# Mutations of a minibinder against a pentapeptide repeat protein

## The target site and the starting interface

The target was a pentapeptide repeat-containing protein from Enterobacterales, and the sequence used may represent a single domain. Its binding site lay almost entirely in loops, where aromatic and aliphatic side chains formed a hydrophobic patch with a few polar and charged neighbours.

Target sequence: MSAHHLLPVNQWSNTMNLSQLEIILRAHKIWVRSEGQKGKRADLSFMDLRGAPLDNADLTRAIMIGANLQGASLNNTLLCRAFMPFADLSGTTLLNTDFSHAKLMAANLRDADMRTARLEGADLQGAMTGGTRLPDSSTKASLKMVVIEILVIRR

Starting minibinder, 87 residues: MSRLQKRIVKRALEKLKDFAKEHGIEDDLEEIVKEIVEEFPDGNPVKILKFLREKLADYGLSDNQIKTIAAKIVLGIMEVKEEAAKE

Modelled complex:
Amino acid sequence: MSAHHLLPVNQWSNTMNLSQLEIILRAHKIWVRSEGQKGKRADLSFMDLRGAPLDNADLTRAIMIGANLQGASLNNTLLCRAFMPFADLSGTTLLNTDFSHAKLMAANLRDADMRTARLEGADLQGAMTGGTRLPDSSTKASLKMVVIEILVIRR
Amino acid sequence: MSRLQKRIVKRALEKLKDFAKEHGIEDDLEEIVKEIVEEFPDGNPVKILKFLREKLADYGLSDNQIKTIAAKIVLGIMEVKEEAAKE
Repeated sequence: MSAHHLLPVNQWSNTMNLSQLEIILRAHKIWVRSEGQKGKRADLSFMDLRGAPLDNADLTRAIMIGANLQGASLNNTLLCRAFMPFADLSGTTLLNTDFSHAKLMAANLRDADMRTARLEGADLQGAMTGGTRLPDSSTKASLKMVVIEILVIRR
Repeated sequence: MSRLQKRIVKRALEKLKDFAKEHGIEDDLEEIVKEIVEEFPDGNPVKILKFLREKLADYGLSDNQIKTIAAKIVLGIMEVKEEAAKE
């Protein structure tokens, strides 16, 4: 059983088990489908989500500030317009993950494989991008990134 | 400081209460949060993180701990602003 993956490992007291996560995701899906009229918008902020079963989840417009997703698999996950500054996505697998218009300011994207992710309109200002694999289609107009001195020198 | 800003400070400090007590930095953190709310009213996560790295440099905190503080402040700002927009 993977329930211990959702137990807090830090001092912030963000306790949740897998059944609680499932309830949140179900309510959120209703919230998305009803355009906010039913269900409840997911708030996974500060949660330890390492190993959480998030493939194929609909997290459109979810609140995920500071969520720990290190080494997670988020394949085919909808994160369109998600609000997730400071989220830790280091070392994640993001096959066909949709981050369109997501707020990823100051997120940790080190070693994340985003080559098949959709990043149209995403805000990556201040994100950590060492070792990040970005889609070939990414453009300046599609992304907001803080240019790090190392990246500028690399030209 | 405006009434809205005072609400934000209170909300952010509530989210940081256990951390502040654990590290014995309640008074210092209260002052820093007040400065953040006054200087960064838009709640910009990048600017807040940069400010916190500077202000907390000598406190023996890991960068992940500093990021967590920043994230809790940003959440407090967002919550209070959304509540105010509905009033």

The binder engaged this site through helices 3 and 4. In helix 3, P45 lay against target P85, F86 and M105, V46 against target Q125, and L49 against target F86. In helix 4, A70, A71, K72, V74, L75 and M78 together covered target F46, I63, I65, F83 and F86. Binder E79 sat close to the like charge of target D43.

All structures and changes in binding described here were computed from predicted interfaces, and none was measured. Each step introduced one or two mutations into the best design so far, called the reference, and compared the variant with it.

## Helix 1 and the contacts of helices 3 and 4

Step 1 combined F19Y and E22H in binder helix 1, where neither original residue had a persistent contact with the target. The variant was predicted to bind better than the starting design and became the reference. Y19 and H22 also lacked persistent contacts, so the interface did not explain the gain. The added hydroxyl or the lost negative charge may have acted indirectly, but their effects were not separated.

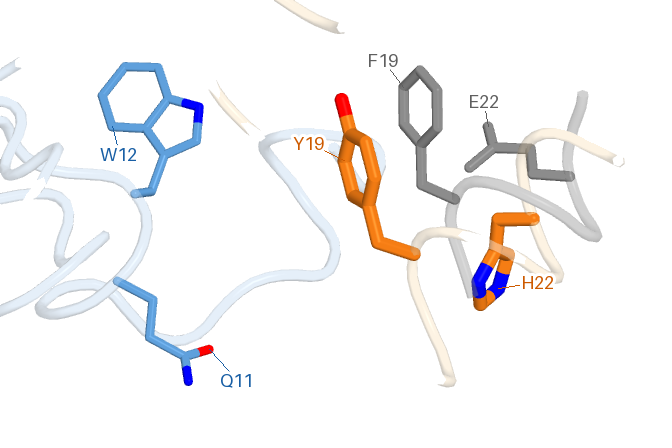
Binder mutations F19Y and E22H, with old side chains in gray, new ones in orange, and target Q11 and W12 in blue. Throughout, dashed lines are the polar contacts of just the one model drawn; the text goes by what most predictions agree on, which may be fewer bonds.

Step 2 paired P45H in helix 3 with E82W in helix 4. P45 had rested on target P85, F86 and M105, and E82 had formed a salt bridge with target R41. With these mutations, affinity was expected to decrease sharply, and the reference was kept. The variant could not be placed reliably on the target. Histidine may have fitted poorly where the compact proline ring had sat, and tryptophan could not preserve the charge pairing, so either could have been responsible.

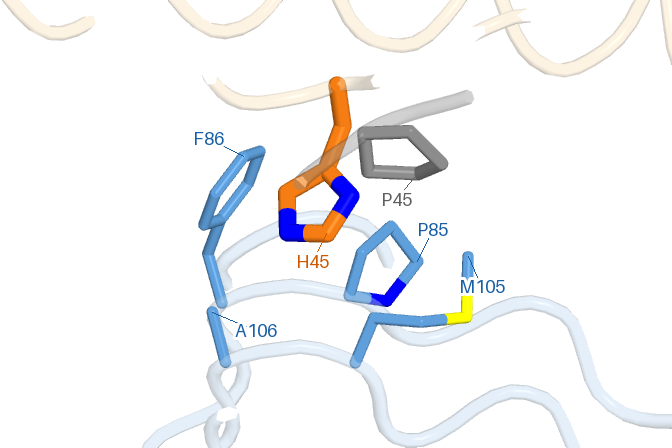
Binder mutation P45H with target P85, F86, M105 and A106.

Step 3 introduced R53V in helix 3 and M78Q in helix 4. R53 had made no lasting target contact, whereas M78 had lain against target I63 and F83. With the reference as the baseline, the pair raised predicted affinity, and both mutations were carried forward. In a shifted pose, V53 met target I153, Q78 retained target F83, and binder L75 gained contact with target S45. The new hydrophobic contact or the repositioning may have helped, although neither mutation could be credited alone.

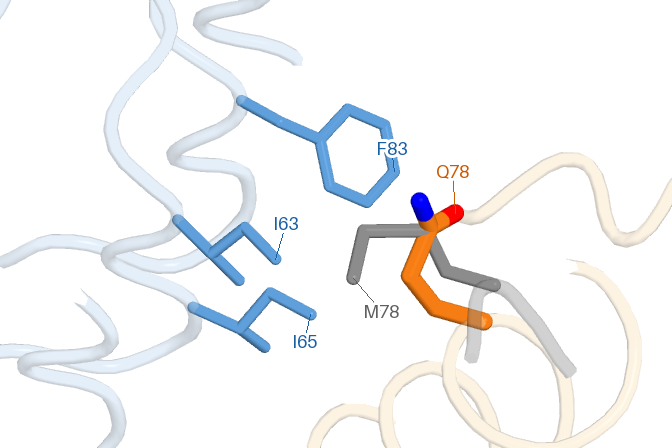
Binder mutation M78Q with target I63, I65 and F83.

## Helix 1 and the loop near target R155

Step 4 tested E14W in helix 1 with A57Y in a binder loop. E14 had no regular partner on the target, and A57 only grazed target R155. Carrying these mutations, the modelled complex appeared far less stable than the reference, and they were dropped. Neither aromatic side chain made a sustained target contact, which left the size of the loss unexplained.

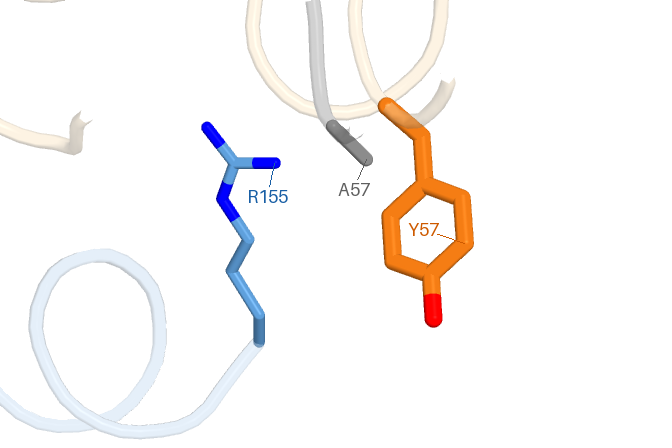
Binder mutation A57Y with target R155.

Step 5 again placed A57Y beside target R155, this time with E14V at the non-contacting helix 1 position. This variant was predicted to bind worse than the reference and was not retained. V14 stayed out of the interface, and Y57 only brushed R155. Because the loss was smaller than in step 4, valine seemed better tolerated than tryptophan at position 14. The remaining penalty could have come from the tyrosine, from replacing the glutamate, or from both.

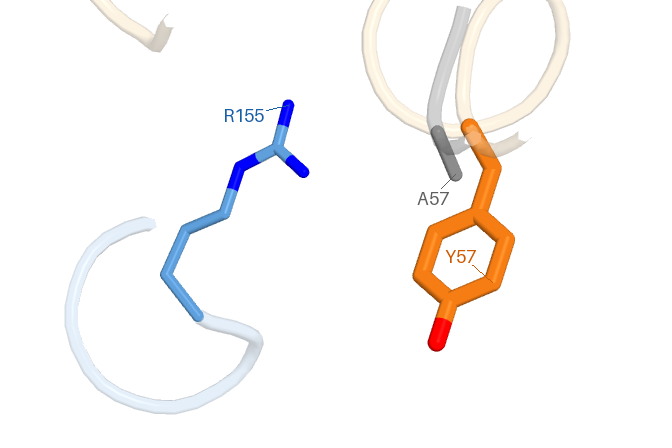
Binder mutation A57Y, drawn with target R155.

## Helices 3 and 4 against the target's loops

Step 6 combined A57L, at the same loop position near target R155, with L75P in helix 4. L75 had contacted target S45, F46 and I65. With this pair in place, affinity was expected to fall steeply, so the reference stood. No dependable binding pose emerged. Proline lacks the backbone amide hydrogen needed within a helix and plausibly distorted helix 4, although a contribution from A57L could not be excluded.

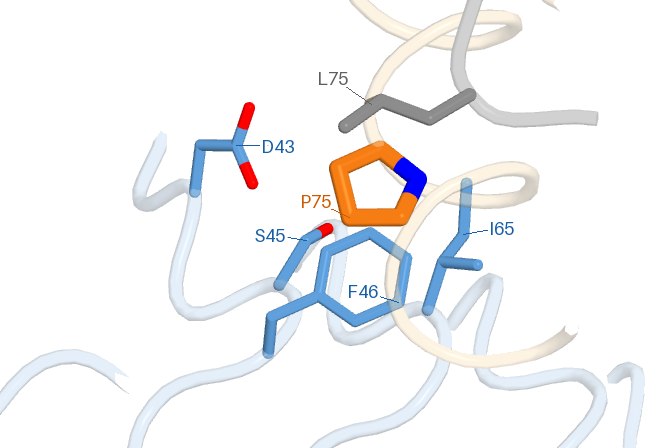
Binder mutation L75P, superimposed on the reference pose, with target D43, S45, F46 and I65.

Step 7 joined the reversion Y19F to V46Q in helix 3. In the reference, Y19 made at most a glancing contact with target Q11, and V46 lay against target Q125. Relative to that baseline, the mutations greatly lowered predicted affinity and were discarded. F19 had no stable contact, and Q46 only skimmed target A106 and G126. The pose shifted, with binder A71 exchanging target F86 for I65 and binder L75 losing target S45 and F46. The longer, polar glutamine may have displaced the binder from the aromatic patch, but the step also undid part of the favourable pair from step 1.

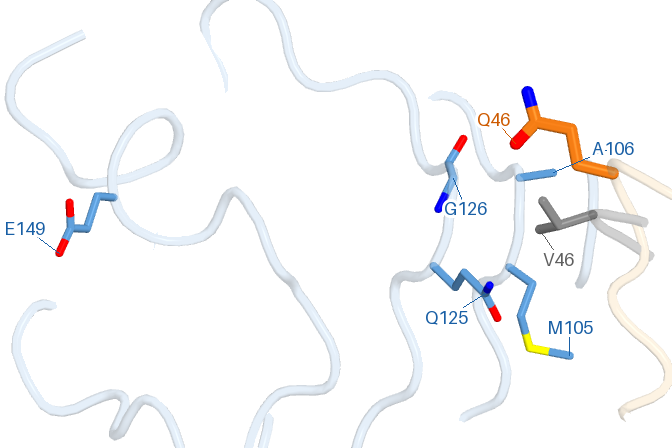
Binder mutation V46Q with target M105, A106, Q125, G126 and E149.

Step 8 made the single mutation L75H, replacing the leucine that lay on target S45, F46 and I65. Carrying L75H, the computed complex appeared more stable than the reference, and this variant took its place. H75 preserved the leucine's contacts and added a hydrogen bond to target D43. The imidazole probably suited this boundary between hydrophobic and polar surface, because it offered both a flat ring for packing and a nitrogen able to donate a hydrogen bond.

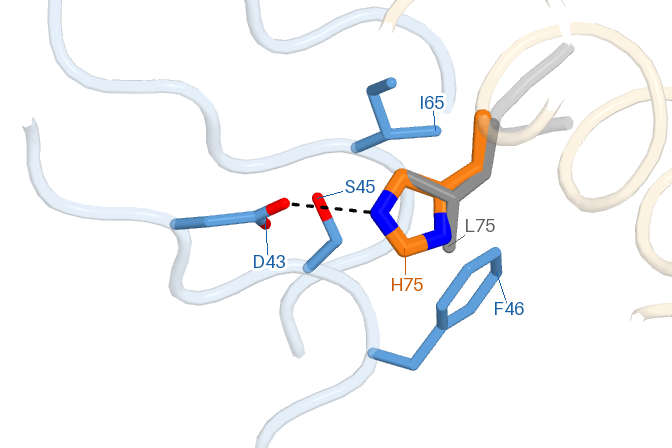
Binder mutation L75H with target D43, S45, F46 and I65.

Step 9 introduced V74E at the adjacent helix 4 position, where valine had nestled against target F83 and F86. The variant was predicted to bind far worse and was set aside. The binder adopted a different pose, in which E74 had no consistent target contact. The likely cause was the cost of stripping water from a carboxylate to bury it against phenylalanine rings.

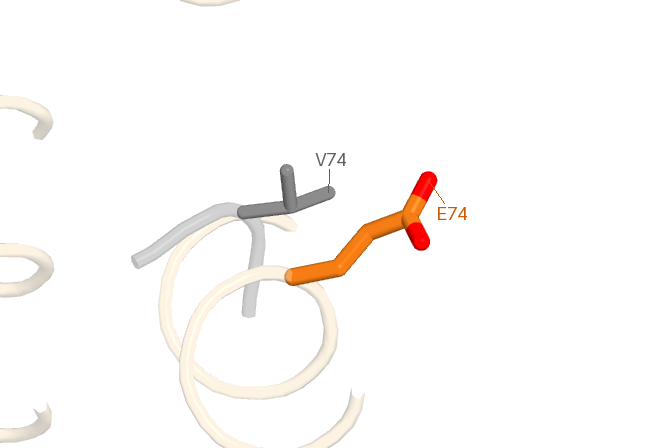
Binder mutation V74E, with the reference binder superimposed on the variant's pose.

Step 10 paired P45Q with K72E. P45 had contacted target P85, F86 and M105, while K72 in helix 4 had leaned on target F46. In this case affinity was expected to decrease greatly, and the reference was unchanged. The binding pose was too uncertain for contacts to be assigned. As in step 2, loss of the proline's close fit was a possible cause. The additional negative charge on helix 4, which already placed binder E79 near target D43, was another.

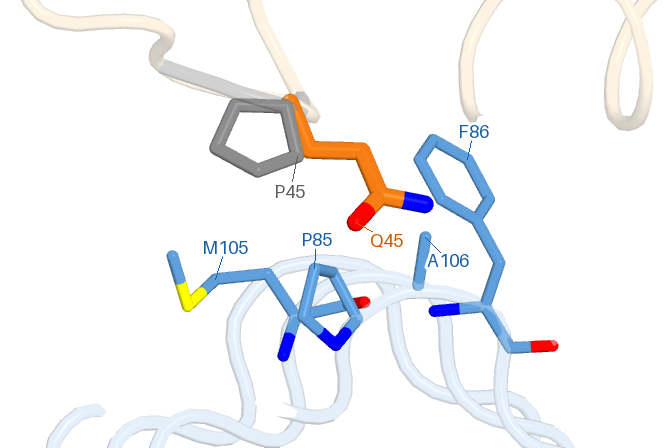
Binder mutation P45Q, superimposed on the reference pose, with target P85, F86, M105 and A106.

## The periphery and the patch at target I63 and F83

Step 11 made the conservative mutation S62T in a binder loop, at a residue with no sustained target contact. It kept predicted affinity at about the baseline and was not adopted. T62 likewise remained outside the interface. Binder Q78 lost a contact with target I63 that was present in the current reference, apparently at little cost.

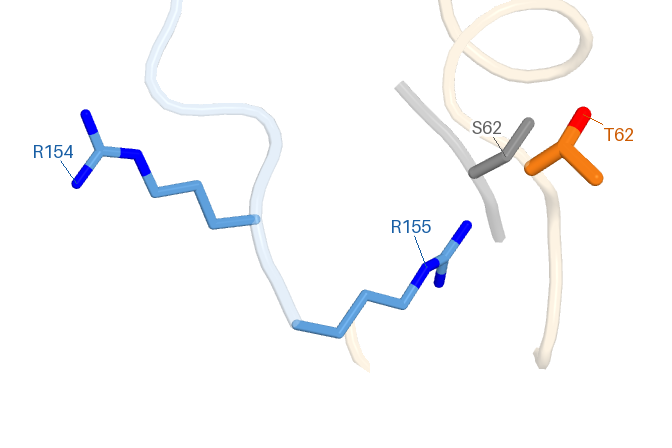
Binder mutation S62T with target R154 and R155.

Step 12 combined the reversion V53R with Q78F. By this stage V53 only grazed target I150 and L151, and Q78 lay against target I63, I65 and F83. With both mutations, the modelled complex appeared more stable, and the variant became the reference. The pose shifted: R53 lightly touched target I153, F78 rested on target I63 and F83, and binder H75 lost its contact with target S45. A phenyl ring plausibly matched these hydrophobic partners better than an amide did. However, positions 53 and 78 changed together here and in step 3, where glutamine had been part of a predicted gain, so their contributions remained unresolved.

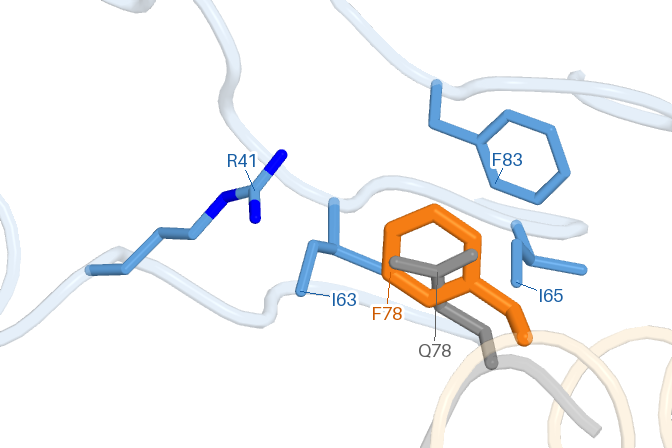
Binder mutation Q78F with target R41, I63, I65 and F83.

## The aromatic surface of target F46, F83 and F86

Step 13 introduced P45Y and A71M. P45 had sat on target P85, F86 and M105, and A71 in helix 4 on target F46 and F86. The resulting variant was predicted to bind much worse and was rejected. It gave no trustworthy pose. Both mutations put large side chains where small ones had approached the target closely, so steric crowding at either site was a reasonable explanation.

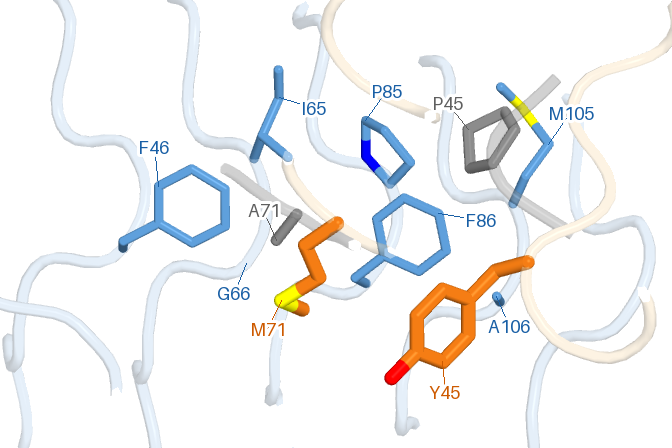
Binder mutations A71M and P45Y with target F46, I65, P85, F86 and M105.

Step 14 paired K67A with V74I, both in helix 4. K67 had made marginal contact with target F86 and M128, and V74 had lain against target F83 and F86. Given these mutations, affinity was expected to drop sharply, and neither was kept. A67 contacted F86, and I74 retained the valine's partners, so the contacts did not account for the loss. Isoleucine's extra carbon may have strained a tight fit, or the lysine may have mattered more than its light contacts suggested.

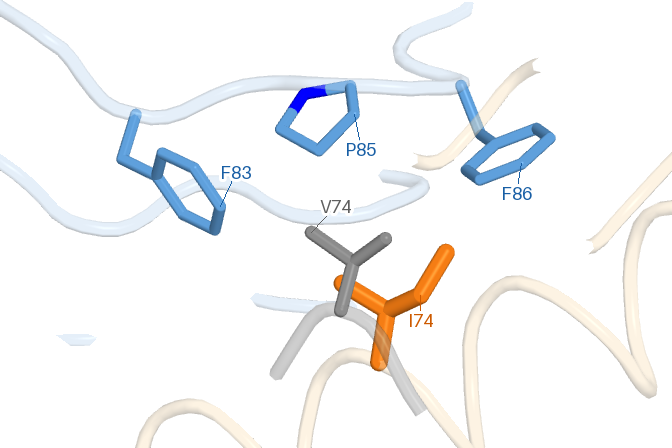
Binder mutation V74I with target F83, P85 and F86.

Step 15 combined the reversion H22E, at a helix 1 position outside the interface, with V74M, again replacing the valine on target F83 and F86. Against the reference, the pair lowered computed affinity and was not carried forward. E22 made no lasting contact, while M74 kept F83 and reached target I65 but lost F86. Every variant that replaced V74 fared worse, consistent with a preference for a compact hydrophobic residue, although only V74E was tested alone.

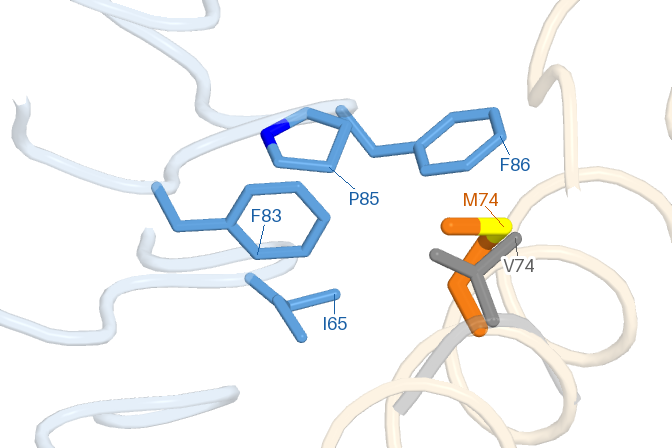
Binder mutation V74M with target I65, F83, P85 and F86.

Step 16 tested H75F by itself. H75 had formed a hydrogen bond with target D43 while lying against target F46 and I65. Carrying H75F, the predicted complex appeared less stable than the reference, so histidine was retained. F75 contacted target S45, F46 and I65, as leucine once had, but could not form the hydrogen bond. Histidine thus outranked both hydrophobic residues in single-mutation comparisons, supporting the inference that its advantage came from the bond to D43.

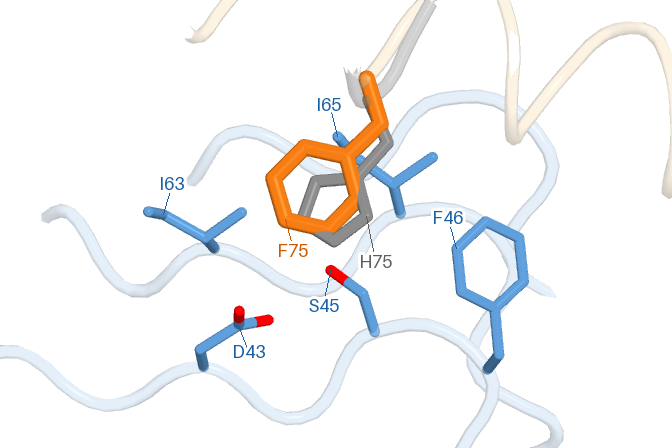
Binder mutation H75F with target D43, S45, F46, I63 and I65.

Step 17 introduced K50T in helix 3 and K72M in helix 4. K50 had no regular target partner, and K72 had leaned on target F46. The variant was predicted to bind about as well as the reference, which was kept. T50 stayed clear of the target, and M72 maintained the F46 contact. This suggested that K72 contributed mainly through its aliphatic portion, which methionine could mimic.

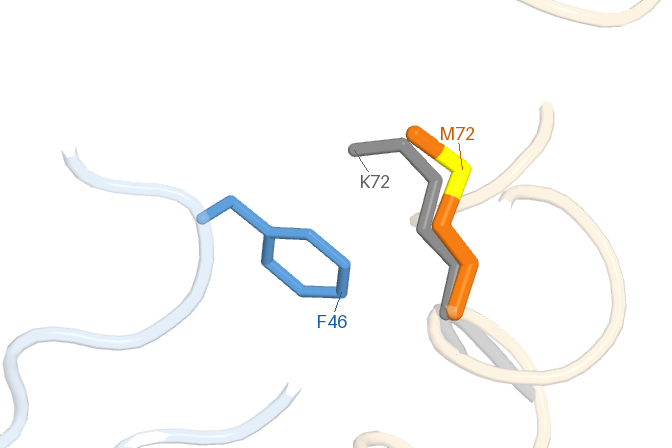
Binder mutation K72M with target F46.

## The interface as a whole

The best design overall was the variant from step 12, which had a confidently modelled interface and was predicted to bind far better than the starting design. It differed from the start by F19Y, E22H, L75H and M78F, position 53 having returned to arginine.

Final sequence: MSRLQKRIVKRALEKLKDYAKHHGIEDDLEEIVKEIVEEFPDGNPVKILKFLREKLADYGLSDNQIKTIAAKIVHGIFEVKEEAAKE

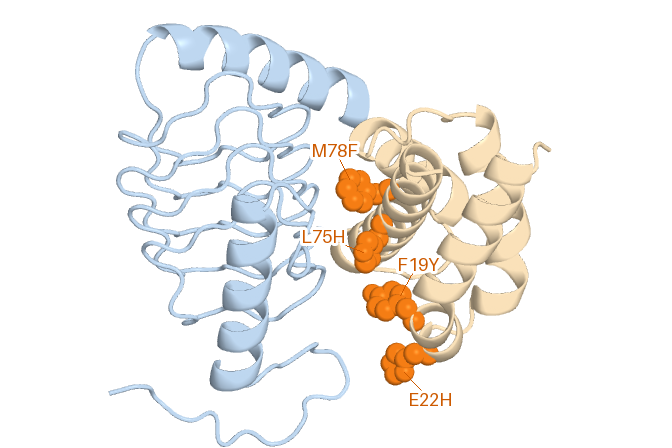
The final complex, with the target in pale blue, the binder in pale orange, and side chains that differ from the start as orange spheres.

The predictions favoured a binder that covered target F46, F83 and F86 with compact, nonpolar side chains, supplied here by P45, L49, A70, A71 and V74, with binder V46 alongside on target Q125 and I153. Around this core, they favoured histidine at binder position 75, where it could both pack and form a hydrogen bond with target D43. The top-ranked design also placed F78 against target I63 and F83 and paired E82 with target R41, while lysine or methionine appeared adequate at position 72. Binder Y19 and H22 were favoured as a pair, without a clear structural explanation.

The predictions argued most directly against a negative charge at binder position 74 and against giving up the hydrogen bond at position 75. On the weaker evidence of paired mutations, they also disfavoured replacing P45, enlarging A71 or V74, placing glutamine at position 46, and putting proline within helix 4. Joint mutation of E14 and A57 lowered predicted affinity as well, so positions with little target contact could not be assumed free to vary.